The target is a bacterial protein from the Bacteroidaceae that contains a group II intron maturase-specific domain. The binding site spans helices and neighbouring loops, mixing aromatic side chains with charged and polar ones. The binder is a nanobody, numbered sequentially along its chain rather than by an antibody convention. All structures and binding outcomes here are computed, not measured.

Target sequence: MHKSSREAFTGFQPRISMKATTKIRATMRSWNLKSKSHTPLDCIAQMVNHILRGWINYYGKYGGKSFQKLLGYFDLLLARWAKVKYKTFRRKPMYVILKWLGNIADRNAVFYHWQIGLKPAKGTIKL

Starting nanobody: EVQLVESGGGLVQAGDSLRLSCTASGRTASIFQEAWFRQAPGKEREFVSVIIGFGIKTDYADSVRGRFSISADSAKNTVYLQMNSLKPEDTAVYYCAVGDNIDYRRSELEDYMDHWGQGTQVTVSS

Predicted complex (target, then binder):
């Protein structure tokens, strides 16, 4: 979404449209990850990776920060899945679960966007 | 589909230190509990230590608390057990085990473990 000042002086930069953004979010919501709390994380990745790869291949060069935020939205959906799946996370702030996801991605980047570096930050978790 | 390989065991003197390692391979993305158990000759296998959710919780058997330290290196898919001030009663085969749960209850931990290593012998002479 945000662009460098140099790029602002060189004219229009390509972006993902609001219409495409809305459609991508709707598709992610249609996966209904919260209802899949009995599905292991790597199986969820197998279900959606080809779609994530397709989006990254299509939008990754010109979608900019707006597209990166969509992949962050997907990570938030994963965090909500984790809050349903695990009692330990249910009363914890979202940053705890996102940090946990970052640690998973550091160890084994099972989702395609994690493999290319678009992942939550890892770190120490204190409850 | 997960394979666990322990290393670092051996014969040492009382008071010495050893560091055990357990490296996981295969479907490692859902490993969220990493534990050490041990079995001395003629005894039942007993809990030693666990690390859960990349350090969200650690726990130790009372007999080793303060002497043993569990840690993990996420980048290497490896969990460590640092064993200090070793005693002859620490002599056992040490097993690593892993599971996919974050929710922890010590009395059920062994049943939650989906995959086990082959074990590494630790012998502490007096």
């Amino acid at each position: 979404m945000h662009k460098s000042s140099r790029e602002a002086f060189t004219g229009f930069q390509p972006r993902i449209s609001m219409k495409a953004t809305t459609k991508i979010r709707a598709t992610m919501r249609s996966w209904n990850l919260k209802s899949k709390s009995h599905t292991p994380l790597d199986c969820i990745a197998q279900m959606v990776n080809h779609i994530l790869r397709g989006w990254i291949n299509y939008y990754g060069k010109y979608g900019g920060k707006s597209f990166q935020k969509l992949l962050g939205y997907f990570d938030l959906l994963l965090a909500r899945w984790a809050k349903v799946k695990y009692k330990t996370f249910r009363r914890k702030p979202m940053y705890v679960i996102l940090k946990w996801l970052g640690n998973i991605a550091d160890r084994n980047a099972v989702f395609y966007h994690w493999q290319i570096g678009l992942k939550p930050a890892k770190g120490t978790i204190k409850l | 589909e997960v394979q666990l390989v322990e290393s670092g065991g051996g014969l040492v003197q009382a008071g010495d230190s050893l560091r055990l390692s357990c490296t996981a391979s295969g479907r490692t993305a859902s490993i969220f509990q990493e534990a050490w158990f041990r079995q001395a000759p003629g005894k039942e296998r007993e809990f030693v230590s666990v690390i859960i959710g990349f350090g969200i919780k650690t726990d130790y058997a009372d007999s080793v608390r303060g002497r043993f330290s569990i840690s993990a290196d996420s980048a290497k898919n490896t969990v460590y057990l640092q064993m200090n001030s070793l005693k002859p009663e620490d002599t056992a085969v040490y097993y690593c085990a892993v599971g996919d749960n974050i929710d922890y209850r010590r009395s059920e931990l062994e049943d939650y473990m989906d995959h086990w290593g082959q074990g590494t012998q630790v012998t502490v002479s007096s």

Each design adds nanobody mutations to the incumbent, the best design so far, and is compared with it.

## Design 1: R27V, A29Q

In CDR1, R27 forms a salt bridge with target D42, while A29 rests on target N108 and hydrogen-bonds to R107 through its backbone. The pair is predicted to be very harmful, and no reliable pose emerges. Valine cannot replace the charge, and glutamine may crowd the loop.

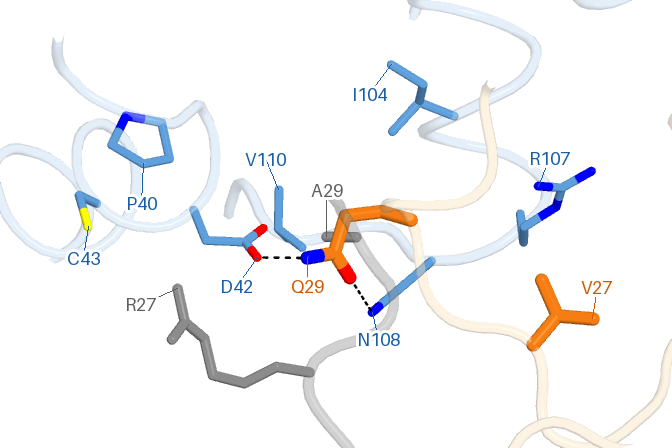
R27V and A29Q near target D42, R107 and N108, with old side chains gray, new ones orange and target residues blue. Each close-up shows one of several predicted models, with close polar atoms joined by dashes; the text follows the consensus of the predictions, so the two can differ.

## Design 2: I31E, G55T

The backbone of I31 in CDR1 bonds to target R107, and G55 in CDR2 grazes target I125. This design scores far below the incumbent, with its placement uncertain. A charge may sit poorly near the target's aromatic residues, or CDR2 may need glycine's flexibility.

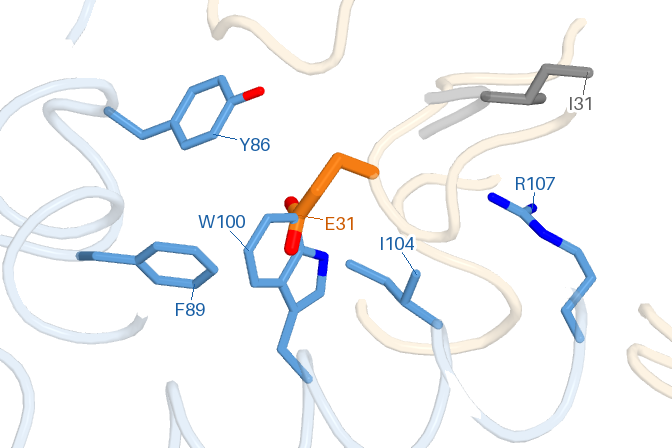
I31E near target Y86, W100 and R107.

## Design 3: A29G, F54I

A29 contacts target R107 and N108, while F54 in CDR2 lies against target W100, N103, I104 and R107. The design outperforms the start in silico and becomes the incumbent.

G29 makes only light contact, and I54 keeps the ring's partners except W100. Nanobody T28 loses its backbone bond to target R107, but S30 gains hydrogen bonds to target L41 and D42. Glycine may let CDR1 settle differently, though neither mutation is tested alone.

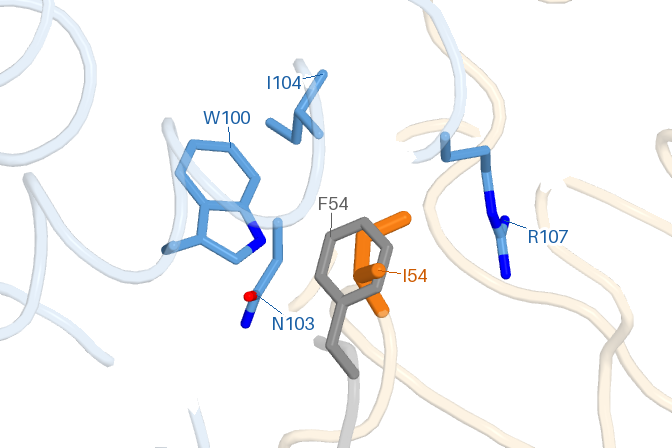
F54I beside target W100, N103, I104 and R107.

## Design 4: R27S, E34D, I54G

R27 and E34 in CDR1 form salt bridges with target D42 and R107, respectively, and I54 lies on target N103, I104 and R107. The design badly underperforms in silico and cannot be placed reliably. Each mutation shortens a side chain, plausibly weakening both charge pairs and stripping away nonpolar packing.

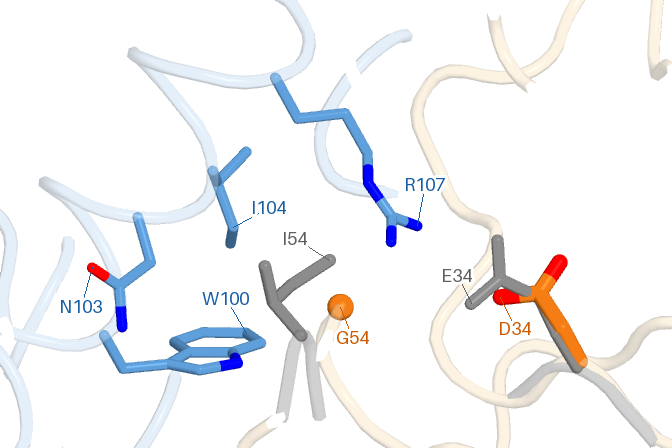
I54G and E34D near target W100, I104 and R107.

## Design 5: G29A, I102K

G29 brushes target D42, N108 and V110, while I102 in CDR3 sits against target Y86, T88, F89 and W100. Together the mutations are predicted to be helpful, and both are carried forward.

The pose shifts. The restored A29 packs against target N108 and V110, and T28 regains its bond to target R107. K102 turns to target H38 and K85, hydrogen-bonding to H38 and pairing backbone to backbone with K87. Nanobody F32 now covers the patch that I102 vacates, so the gain may reflect a better overall fit.

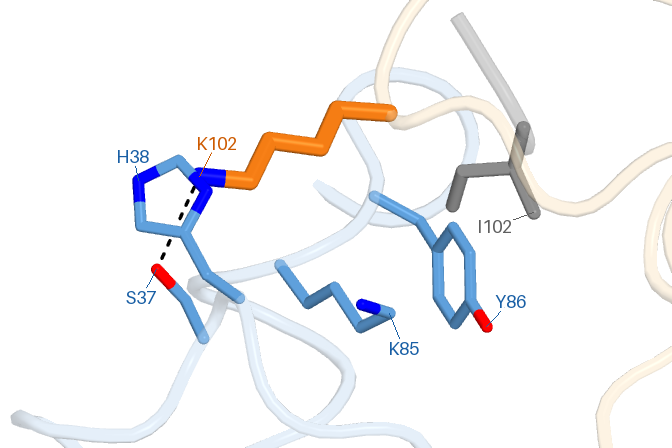
I102K near target H38, K85 and Y86.

## Design 6: I31L, F32W

I31 lightly touches target I104 and R107, and its CDR1 neighbour F32 nestles against target Y86, T88, F89 and W100. This pair scores far below the incumbent.

W32 keeps the same partners, and L31 makes a backbone bond to target R107. Elsewhere, nanobody I52, D100 and K102 lose packing against target T88, Y86 and H38, respectively. The larger ring may push adjacent loops away, although leucine could contribute.

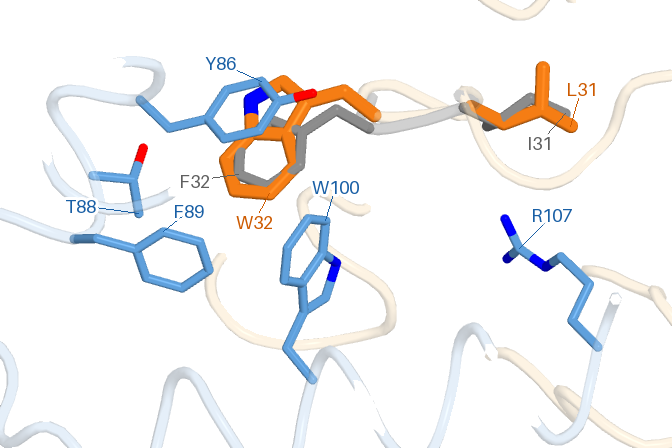
F32W and I31L near target Y86, F89, W100 and R107.

## Design 7: T28R, I31K

T28 in CDR1 hydrogen-bonds to target R107 and N108, with I31 close to target I104 and R107. The mutations are predicted to be strongly harmful, leaving no dependable pose. Both put long, positive side chains near the target's arginine, so repulsion or crowding is plausible.

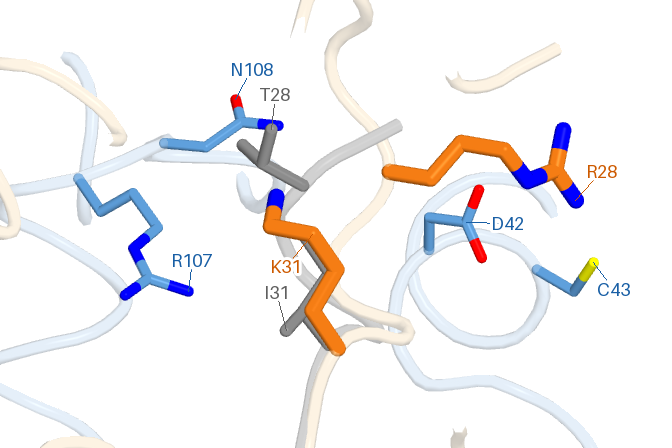
T28R and I31K near target D42, R107 and N108.

## Design 8: K57I, N101W

K57 in CDR2 and N101 in CDR3 make only glancing contact with target T88 and Y86, respectively. The design underperforms the incumbent in silico.

I57 now packs against target T88, but nanobody I52 stops doing so, and K102 loses target H38. W101 still only skims target Y86. The added hydrophobic surface seems to displace existing contacts while contributing little.

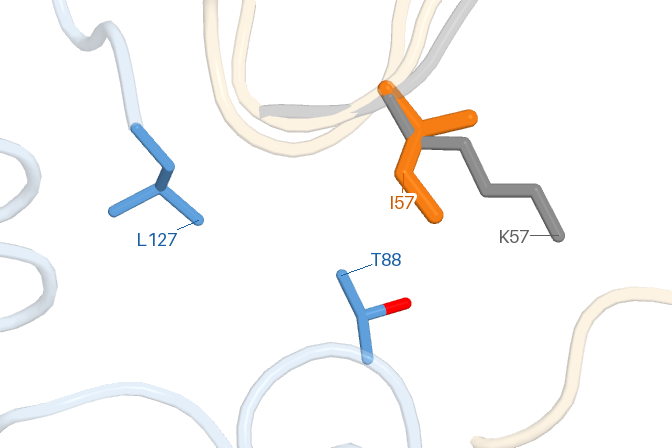
K57I near target T88 and L127.

## Design 9: K102A, D103A

In CDR3, K102 engages target H38, K85 and the K87 backbone, while D103 forms a salt bridge with K87. The double alanine design scores far below the incumbent.

A102 merely grazes target T88, and A103 has no lasting partner. Nanobody D100 gains a salt bridge with target K85, and Y104 meets target K87, but these apparently cannot replace the lost polar contacts.

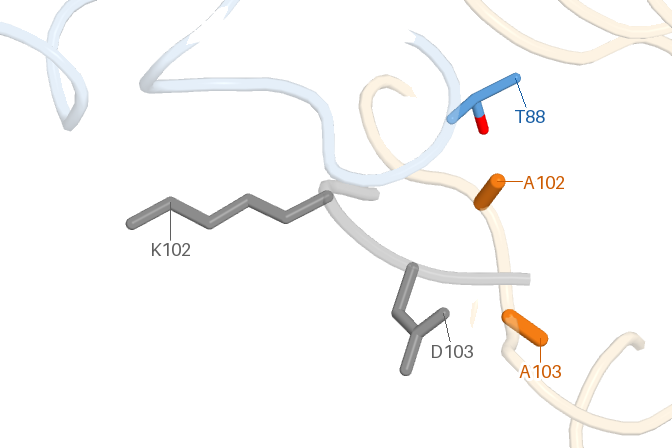
K102A and D103A near target T88.

## Design 10: S30N, G53A, I54F

S30 in CDR1 hydrogen-bonds to target D42. In CDR2, G53 brushes target W100, and I54 lies on target W100, N103, I104 and R107. The combination outperforms the incumbent in silico and replaces it.

N30 keeps the bond to target D42 and also reaches the backbone of L41 and D42. A53 sets its methyl group against target F89, while the restored F54 covers the same residues as isoleucine. Nanobody I52 loses target T88. Richer hydrogen bonding and fuller packing probably explain the gain, but no single mutation can be credited.

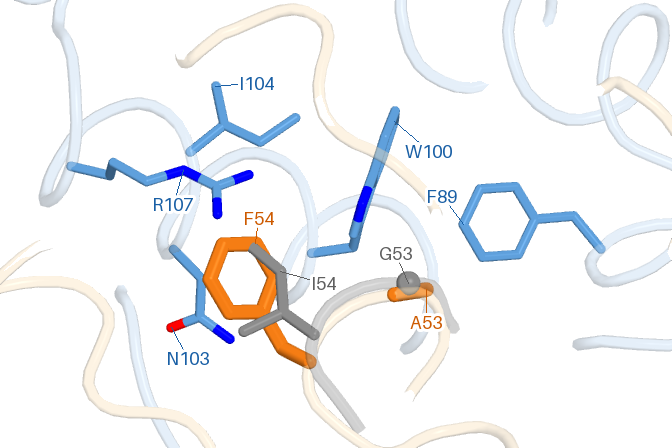
I54F and G53A near target F89, W100, I104 and R107.

## Design 11: I31R, E34D, D103Y

I31 and E34 hold target R107 through a backbone bond and a salt bridge, and D103 pairs with target K87. These changes are predicted to be very harmful, and the pose is unresolved. All could undermine charge matching: arginine adds a like charge, aspartate has less reach, and tyrosine is neutral.

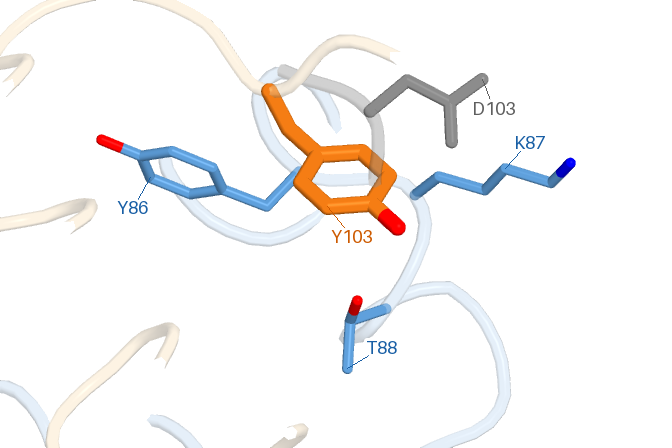
D103Y near target Y86, K87 and T88.

## Design 12: T28N, A29L

T28 bonds to target R107 and N108, and A29 fits against target N108 and V110. In silico, the design underperforms by a wide margin.

N28 rests on target D42 instead, and L29 hardly reaches N108. Nanobody G26 and I31 lose their backbone bonds to the target, although framework N77 gains a bond to target R107. The larger side chains seem to unseat CDR1.

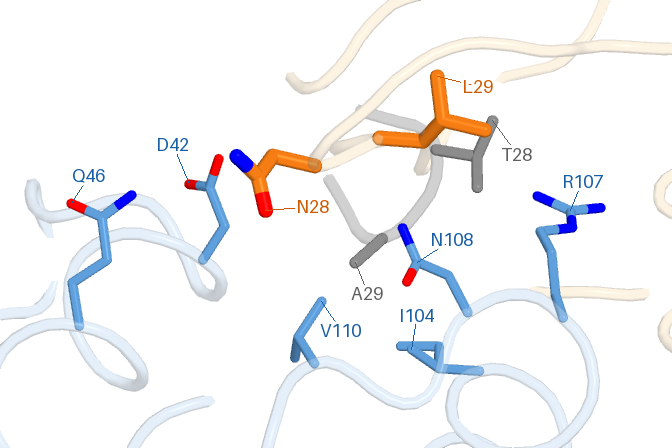
A29L and T28N near target D42, R107, N108 and V110.

## Design 13: T28E, A53Y, N101W

T28 contacts target R107 and N108, A53 meets target F89, and N101 skims target Y86. The design scores far below the incumbent and yields no trustworthy pose. Glutamate may disrupt threonine's hydrogen bonding, or the new rings may not fit; the cause cannot be isolated.

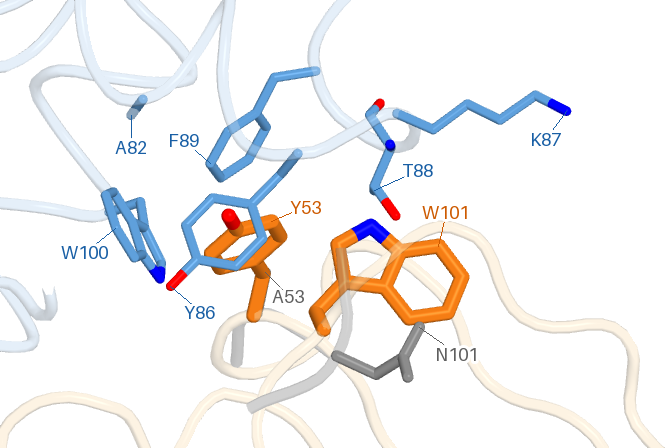
A53Y and N101W near target Y86, F89 and W100.

## Design 14: T28D, F32H, D100N

T28 bonds to target R107 and N108, F32 occupies the target's aromatic patch, and D100 in CDR3 hydrogen-bonds to target Y86. The set is predicted to be severely harmful, again without a credible pose. Histidine is more polar than phenylalanine, and asparagine is a weaker acceptor than aspartate. An acid at position 28 may also fit poorly despite the nearby arginine.

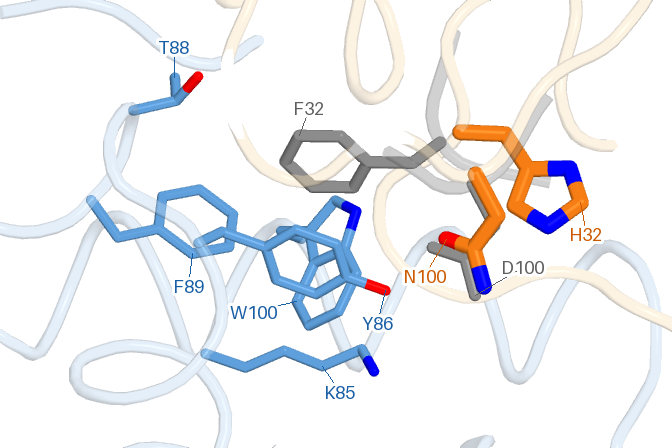
F32H and D100N near target Y86, F89 and W100.

## Design 15: F32L, I56V, D103I

F32 contacts target Y86, T88, F89 and W100. I56 in CDR2 lies on target T88, F89, V96 and I125, and D103 pairs with target K87. This design scores below the incumbent.

L32 retains only target Y86 and W100, while V56 trades F89 and V96 for K92. I103 finds no stable partner, and nanobody D100 loses target Y86. Thinner packing around F89 and the missing salt bridge are likely costs.

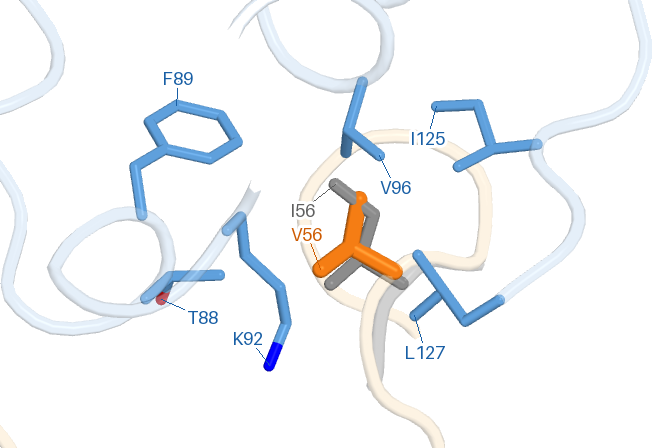
I56V near target T88, F89, K92, V96 and I125.

## What the target wants

Design 10 is the best overall, scoring far above the start with a confidently modelled interface. Its net mutations are S30N, G53A and I102K, since positions 29 and 54 return to their original residues.

Final nanobody: EVQLVESGGGLVQAGDSLRLSCTASGRTANIFQEAWFRQAPGKEREFVSVIIAFGIKTDYADSVRGRFSISADSAKNTVYLQMNSLKPEDTAVYYCAVGDNKDYRRSELEDYMDHWGQGTQVTVSS

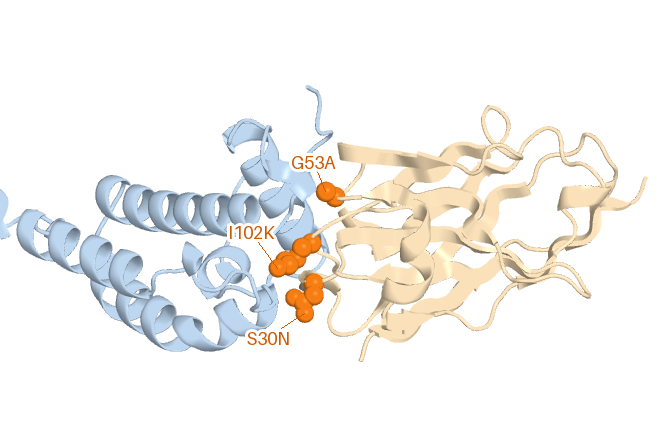
The final complex, with the target pale blue, the nanobody pale orange and side chains that differ from the start as orange spheres.

The predictions favor a nonpolar centre, with nanobody F32, A53, F54 and I56 covering the surface around target Y86, F89, W100 and I104. Phenylalanine suits position 32, while either phenylalanine or isoleucine can serve at 54.

Around this centre, they favor matched polar groups: R27 and N30 for target D42, E34 for target R107, D100 for target Y86, and K102 and D103 for the target's K85 to K87 stretch. CDR1 fits best with threonine at 28, a small residue at 29 and isoleucine at 31, supporting backbone bonds to target R107 and N108. Framework S74, A75 and N77 add hydrogen bonds to target D106 and R107.

The models disfavor bulk at 28 and 29, charge at 31, tryptophan at 101, and removing or shortening the salt-bridging side chains. Because mutations are always tested in groups, each preference remains an inference.